# Side-chain swaps in a minibinder against a Flavobacterium lipocalin

The starting design, a 91-residue minibinder, lay with four strands and their loops against a lipocalin family protein from Flavobacterium.

Target sequence: MRKYVILSLLMIFVFSCKPTVDSRSQVNLKGKWTVTNVSYPGSEYFKATSFQIAESKCFVGSTWQFVSNNNTGTMTLNQCTDFSSDIVWSITPEKEFTLKFIGEKAKARKVTQGFRLRIANQTGNSFQLIDKINVGGSVSDLVYQFEKVN

Starting binder: SVMRFVLNDEKNPNYKLVVSVEKEDGGFDAIIEILDKSNMNTLVEKEYKVKSGDELVEAIKKVLKENGVEFDEEELKKFLEQAKEMIKELQ

This is the structural model for those sequences.
């Protein structure tokens, strides 16, 4: 009887620790990031536009800041066009990343819609955002590879 | 020199509130936005010219009332108090 009580207590401790540290810390995107790669099937034949801002490949080298205490941040393109914007973001109940570009000034609106992307392949120093795009009549994944900047 | 205030109410699954304020001659230009939390589309966008934090708070309350949008009472109270304090720093 004492053996099963000790083993049961140990199992309870192990399980209790795991659930309490879980998904919110795993989707914690706070900090500064750069996009190191943007990819989608058929990119040699078709061009995609990202976020109503620029051709998707222009986002390679972009810098992003996420502020977690109020879900704000910034994004800057570092090639193709001169673009920078404040952003607001949320995590949905389904653990997806939602995003709005709100401009640098109160009145300056450049992008009219919000965006919803899937978070994938997250580690302590990297993650992916995945958008679904229509390329050549087919729905394909547009993948943004994010790497943390220290 | 724009200041932005975002209400992050985890208890509201539908809406996010964004208030952007920029100082101008004789007061402030304020943009009050209600976003759909599920896709971040703008549902409401209203512009006000306000002279004080009290006027800003009244404009925010008006937009929420006119659109039938409710946030947690304590979270909204904190947000409104923060917005008033930060406007003093723009003056």
């Amino acid at each position: 009887m004492r053996k099963y009580v000790i083993l049961s207590l140990l199992m309870i401790f192990v399980f209790s620790c795991k659930p309490t540290v879980d998904s919110r810390s795993q989707v914690n995107l706070k900090g500064k990031w750069t996009v190191t790669n943007v990819s989608y099937p058929g990119s040699e034949y078709f061009k995609a536009t990202s976020f109503q801002i620029a051709e998707s490949k222009c986002f390679v080298g972009s810098t992003w800041q996420f502020v977690s205490n109020n879900n704000t941040g910034t994004m800057t393109l570092n090639q193709c066009t001169d673009f920078s914007s404040d952003i607001v973001w949320s995590i949905t109940p389904e653990k997806e990343f939602t995003l709005k570009f709100i401009g640098e000034k109160a009145k300056a609106r450049k992008v009219t819609q919000g965006f919803r992307l899937r978070i994938a392949n997250q580690t302590g120093n990297s993650f992916q955002l995945i958008d679904k795009i229509n390329v050549g009549g087919s729905v394909s994944d547009l993948v943004y590879q994010f790497e943390k900047v220290n | 020199s724009v200041m932005r205030f975002v209400l992050n109410d985890e208890k509201n699954p539908n809406y996010k509130l964004v208030v952007s304020v920029e100082k101008e001659d004789g007061g402030f230009d304020a943009i009050i936005e209600i976003l759909d939390k599920s896709n971040m589309n703008t549902l409401v966008e209203k512009e006000y010219k306000v002279k004080s934090g009290d006027e800003l708070v009244e404009a925010i309350k008006k937009v929420l009332k006119e659109n039938g949008v409710e946030f947690d009472e304590e979270e909204l109270k904190k947000f409104l108090e923060q917005a008033k304090e930060m406007i003093k720093e723009l003056q």

The binder's strands faced the target's Asp86, Val88 and a lysine-rich loop spanning Lys105 to Arg109. A binder loop carrying Met40 reached the target strands around Trp89 and Leu99. All structures and outcomes here were computed and await experimental testing. Each mutant was made from the best design so far, the incumbent, and compared with it. Swapped residues always belong to the binder, and their contact partners to the target.

## Position 29

The first mutant had glutamate in place of Asp29, a strand residue salt-bridged to Lys107. Predicted binding was essentially unchanged, and the incumbent stayed. Glutamate packed against the lysine without bridging it, suggesting that the bridge was dispensable.

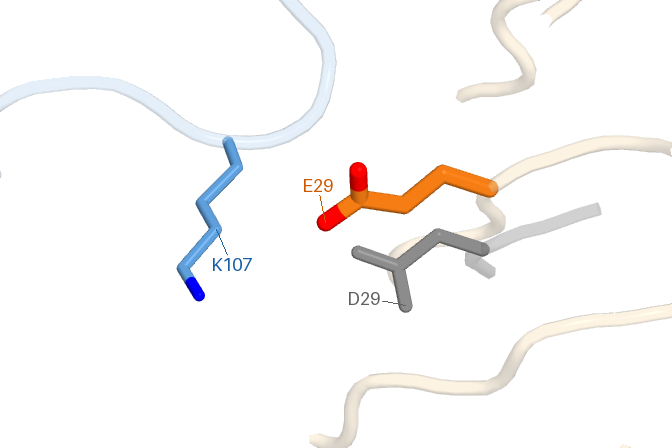
Glutamate in place of Asp29 beside target Lys107, with the old side chain gray, the new one orange and the target blue. The close-ups each come from a single predicted structure, whose polar contacts are dashed; a bond that most other predictions lack is treated as absent in the text.

## Position 4

Serine went in place of Arg4, which packed against Asp86 and Ile102, salt-bridged Asp86 and hydrogen-bonded to the backbone of Ile102, Gly103 and Lys105. The predicted effect was negative, with no reliable docking. Serine is uncharged and probably too short to span those partners.

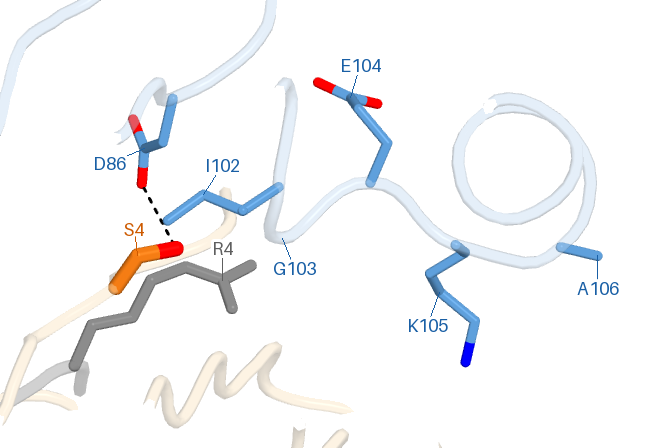
Serine in place of Arg4, with target Asp86 and Ile102 through Ala106.

## Positions 8, 29 and 31

This mutant combined alanine in place of Asn8, lysine in place of Asp29 and threonine in place of Ile31. The originals respectively hydrogen-bonded to Asn71, salt-bridged Lys107 and packed against Ala106. Predicted binding was reduced, and the binder's placement became uncertain. Repulsion from Lys107 may have contributed, though no swap was isolated.

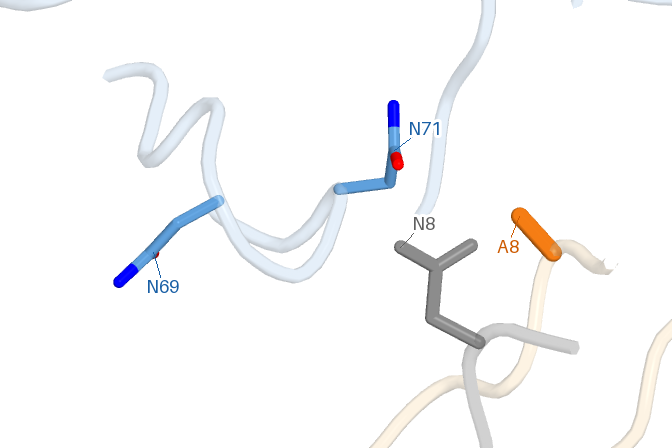
Alanine in place of Asn8, near target Asn69 and Asn71.

## Position 38

Asparagine was tried in place of Ser38, a loop residue grazing Thr98 and Arg116. The predicted effect was neutral. A backbone hydrogen bond to Arg116 appeared without evident benefit, and the incumbent remained.

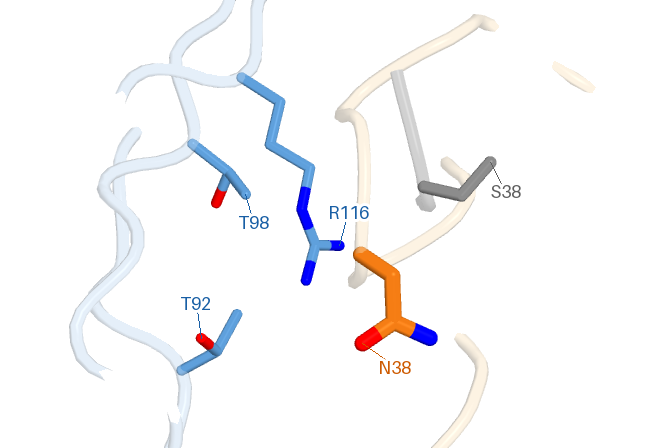
Asparagine in place of Ser38, with target Thr92, Thr98 and Arg116.

## Positions 4, 38 and 39

Histidine in place of Arg4, Asp86's partner, came with alanine in place of both the peripheral Ser38 and Asn39, whose backbone bonded to that of Phe115. Predicted binding was reduced, and no dependable complex emerged. Losing arginine's reach and charge could have sufficed, given the serine result.

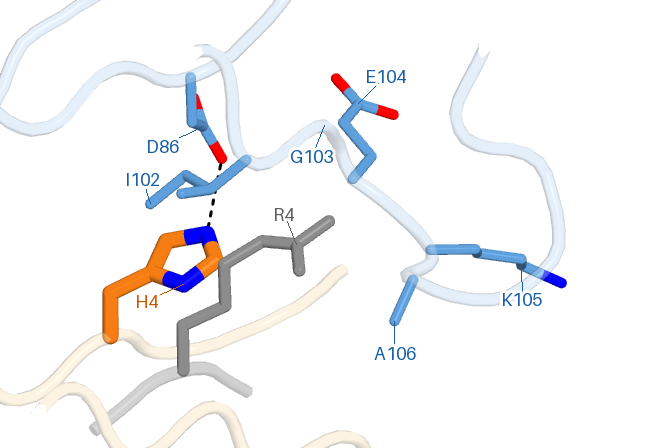
Histidine in place of Arg4, with target Asp86 and Ile102 through Ala106.

## Positions 4, 20 and 45

Next came methionine in place of Arg4, tyrosine in place of Ser20 and aspartate in place of Glu45. Arginine bridged Asp86, serine rested on Ala106, and glutamate brushed Arg109. The predicted effect was negative, leaving the orientation unresolved. Methionine lacks arginine's polar tip, and tyrosine may have crowded the interface.

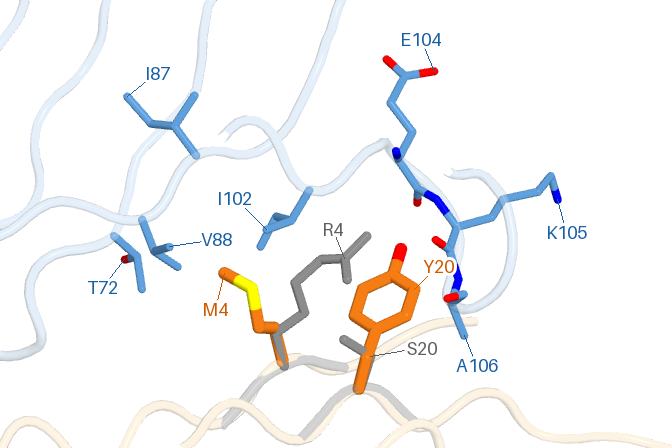
Methionine in place of Arg4 and tyrosine in place of Ser20, overlaid on the incumbent's pose near target Val88, Ile102 and Ala106.

## Positions 8, 10 and 22

Arginine went in place of Asn8, isoleucine in place of Glu10 and alanine in place of Glu22. Asn8 bonded to Asn71, Glu10 had no steady partner, and Glu22 skimmed Lys105 and Ala106. Predicted binding was about unchanged, so the incumbent stood. Arg8 only grazed Asn69 and Ala22 had no lasting contact, but Ile10 packed against target Val21, and its backbone and binder Lys37 both bonded to target Thr20. Gains and losses perhaps cancelled.

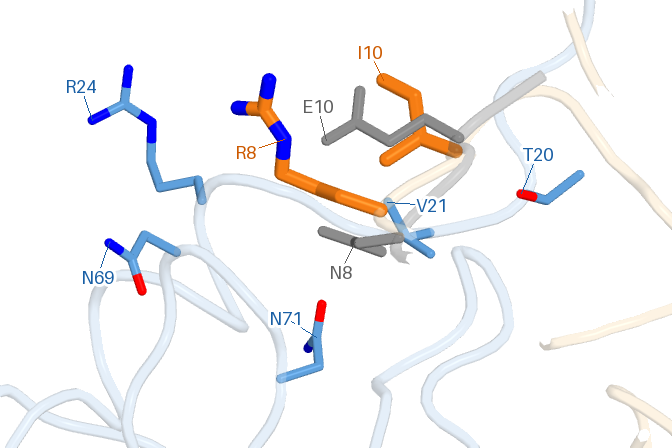
Arginine in place of Asn8 and isoleucine in place of Glu10, near target Thr20, Val21, Asn69 and Asn71.

## Positions 6, 29 and 41

This mutant carried histidine in place of Val6, tryptophan in place of Asp29 and histidine in place of Asn41. The originals respectively packed against Thr72, bridged Lys107 and bonded to Gly114's backbone. Predicted binding was reduced, without a settled pose. Any of the bulkier rings might have fitted poorly.

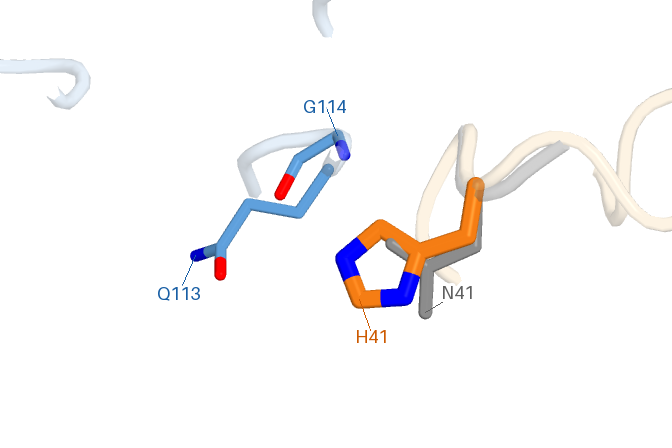
Histidine in place of Asn41, overlaid on the incumbent's pose beside target Gln113 and Gly114.

## Position 35

Threonine was put in place of Leu35, which lightly touched Val88 and Lys100. The predicted effect was negative, and the docking became unreliable. Such faint contacts do not explain the loss, though leucine may have supported the neighboring binder loop.

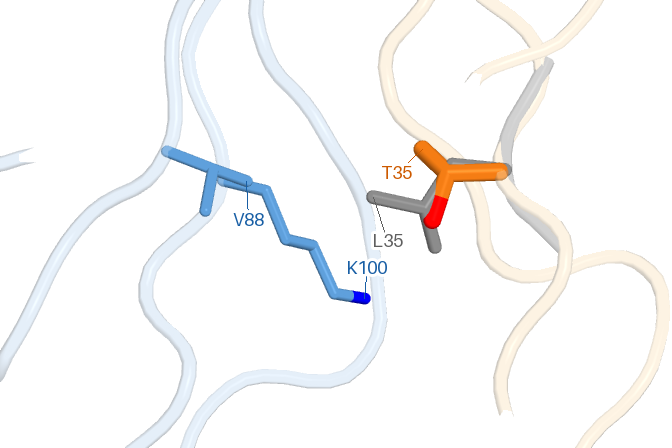
Threonine in place of Leu35, overlaid on the incumbent's pose near target Val88 and Lys100.

## Position 31

Leucine went in place of Ile31, a strand residue resting on Ala106. Predicted binding was greatly improved, and this mutant became the incumbent. Leu31 packed against Ala106, Lys107 and Ala108, while binder Glu45 gained packing on Ala108 and bonds to the target backbone at Arg109 and Lys110. Some contacts lapsed, including binder Glu47's bridge to Lys107. Leucine branches farther from the backbone than isoleucine, which probably let the target loop settle more closely.

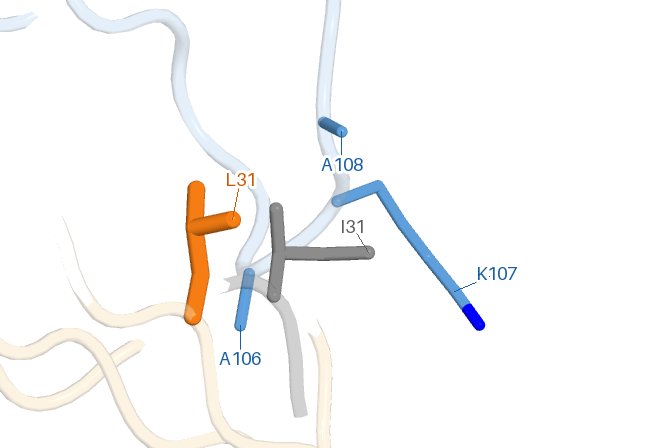
Leucine in place of Ile31, with target Ala106, Lys107 and Ala108.

## Positions 30, 33 and 39

Glycine in place of Ala30 accompanied alanine in place of Glu33 and phenylalanine in place of Asn39. Ala30 grazed Ala106, Glu33 now brushed Ile102, and Asn39 paired with Phe115 through their backbones. The predicted effect was strongly negative, with no credible docking. Glycine may have loosened the strand, or phenylalanine distorted the loop.

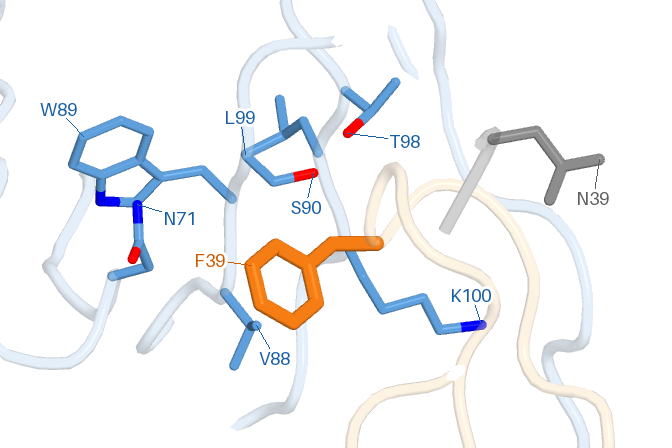
Phenylalanine in place of Asn39, overlaid on the incumbent's pose near target Val88, Trp89 and Thr98 through Lys100.

## Positions 6, 42 and 47

Tyrosine went in place of both Val6 and Glu47, and lysine in place of Thr42. Val6 touched Thr72, Glu47 lay against Lys107 and Ala108, and Thr42 bonded to Lys100 and Thr112's backbone. Predicted binding was sharply reduced, and the placement was uncertain. Added bulk and a positive charge beside Lys100 were both plausible causes.

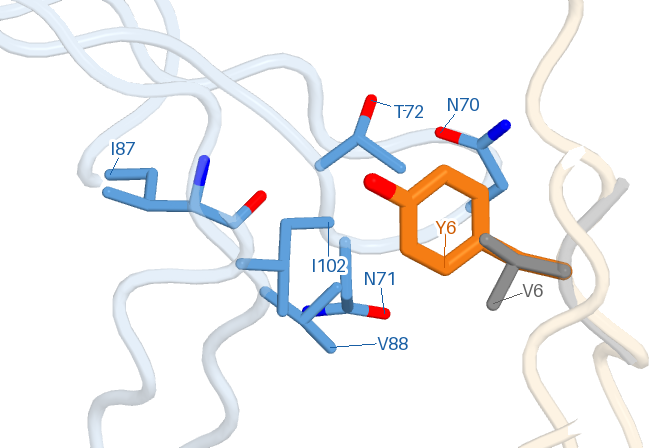
Tyrosine in place of Val6, overlaid on the incumbent's pose near target Asn71, Thr72 and Val88.

## Positions 4, 8 and 47

The swaps were leucine in place of Arg4, serine in place of Asn8 and lysine in place of Glu47. Arg4 still bridged Asp86, Asn8 now skimmed Asn69 through Asn71, and Glu47 bonded to Ala108's backbone. A large negative effect was predicted, with no trustworthy pose. The mutant both lost Asp86's charged partner and put lysine beside a basic loop, and either could have hurt.

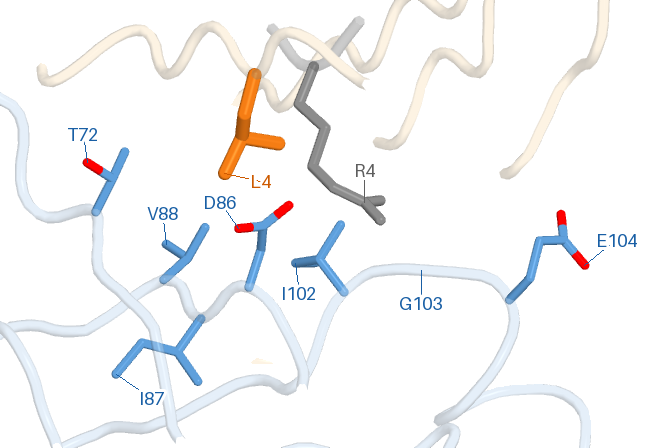
Leucine in place of Arg4, near target Asp86, Val88 and Ile102.

## Position 16

Valine was tried in place of Lys16, which packed against Val88. Predicted binding was greatly reduced. Valine scarcely reached Val88, and despite some gains elsewhere, binder Glu22, Asp29 and Glu45 lost polar links to the basic loop. Lysine's long stem may have helped position the binder.

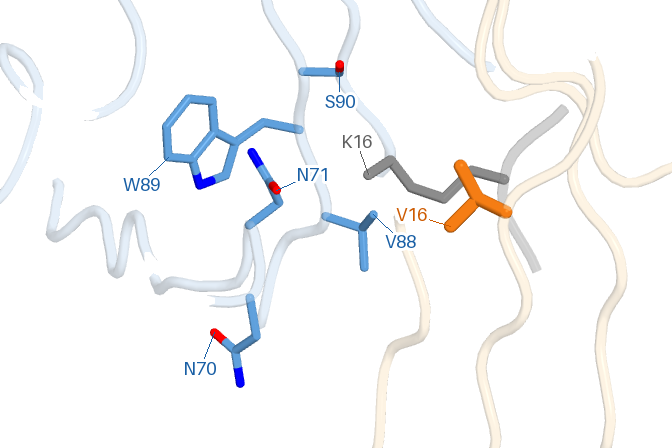
Valine in place of Lys16, near target Val88, Trp89 and Ser90.

## Position 41

Valine went in place of Asn41, which hydrogen-bonded to Gly114's backbone. The predicted effect was strongly negative, and no clear arrangement emerged. Valine's side chain cannot make that bond, and its branching may have strained the loop.

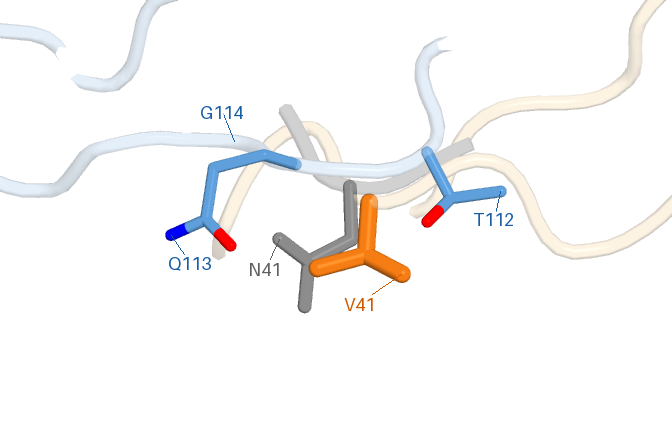
Valine in place of Asn41, overlaid on the incumbent's pose beside target Thr112 through Gly114.

## Positions 8, 29 and 40

This mutant had methionine in place of Asn8, glutamate in place of Asp29 and phenylalanine in place of Met40. Asn8 skimmed Asn69 through Asn71, Asp29 bridged Lys107, and Met40 covered Val88 through Ser90 and Thr98 through Lys100.

Predicted binding was improved, and all three swaps joined Leu31 in the new incumbent. Met8 packed against Asn70 and Asn71, while Glu29 only grazed Ala106 and Lys107. Phe40 covered the same patch except Ser90, adding a backbone hydrogen bond to Lys100. Binder Glu22 gained a bridge to Lys105, and binder Glu10 a backbone bond to target Thr20. Since Glu29 alone had earlier been neutral, packing by Met8 or Phe40 seemed the likelier cause.

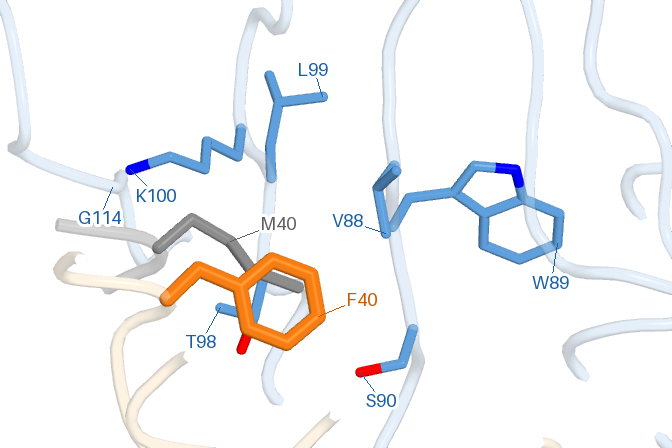
Phenylalanine in place of Met40, with target Val88 through Ser90 and Thr98 through Lys100.

## Positions 8, 38 and 40

Phenylalanine went in place of Met8, asparagine in place of Ser38 and leucine in place of Phe40. Met8 lay on Asn70 and Asn71, Ser38 brushed Thr98 and Arg116, and Phe40 spanned Val88 to Lys100's strand. Predicted binding was markedly reduced. Phe8 lost Asn70, Leu40 lost Val88 and Trp89, and Asn38 remained peripheral. Diminished packing was the likely cause, although the swaps could not be separated.

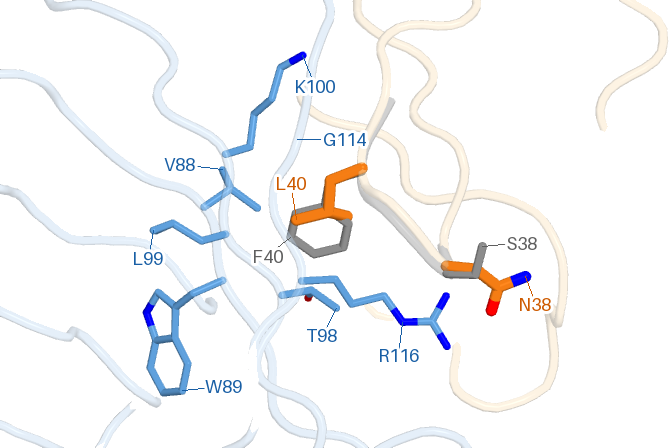
Leucine in place of Phe40 and asparagine in place of Ser38, near target Val88, Trp89, Lys100 and Arg116.

## Position 20

Phenylalanine was put in place of Ser20, which rested on Ala106. The predicted effect was strongly negative, with no reliable docking. As with tyrosine earlier, there was probably too little room for a ring.

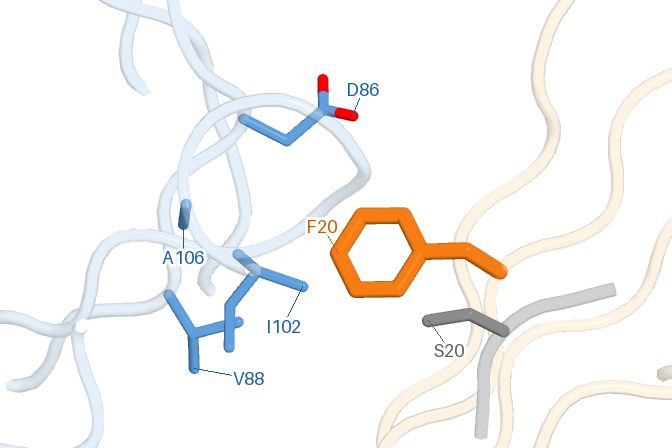
Phenylalanine in place of Ser20, with target Asp86, Val88, Ile102 and Ala106.

## What the target wants from a binder

The best design carried Met8, Glu29, Leu31 and Phe40. Its interface was modelled with confidence, and its predicted binding was greatly improved over the start.

Final binder: SVMRFVLMDEKNPNYKLVVSVEKEDGGFEALIEILDKSNFNTLVEKEYKVKSGDELVEAIKKVLKENGVEFDEEELKKFLEQAKEMIKELQ

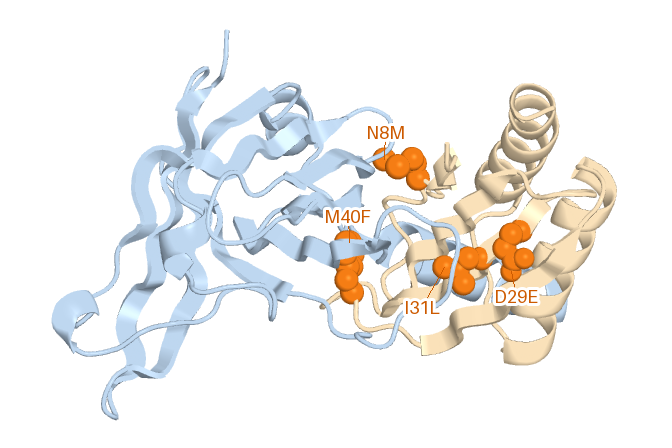
The final complex, with the target pale blue, the binder pale orange and the changed side chains as orange spheres.

The predictions favor arginine at binder position 4, reaching target Asp86 and the backbone near Gly103, and leucine at 31, against target Ala106 through Ala108. Single swaps also support keeping the binder's long Lys16, small Ser20, hydrophobic Leu35 and hydrogen-bonding Asn41. As a pair, flexible Met8 against target Asn70 and Asn71 and broad Phe40 across the Trp89 patch are favored. Binder Glu22, Glu33, Glu45 and Glu47 complement the target's basic loop, though none was tested alone.

The predictions disfavor losing Arg4, putting a ring at position 20, or shortening positions 16 and 35. Evidence from combined swaps also cautions against rings at position 6 and lysines facing the target's positive charges.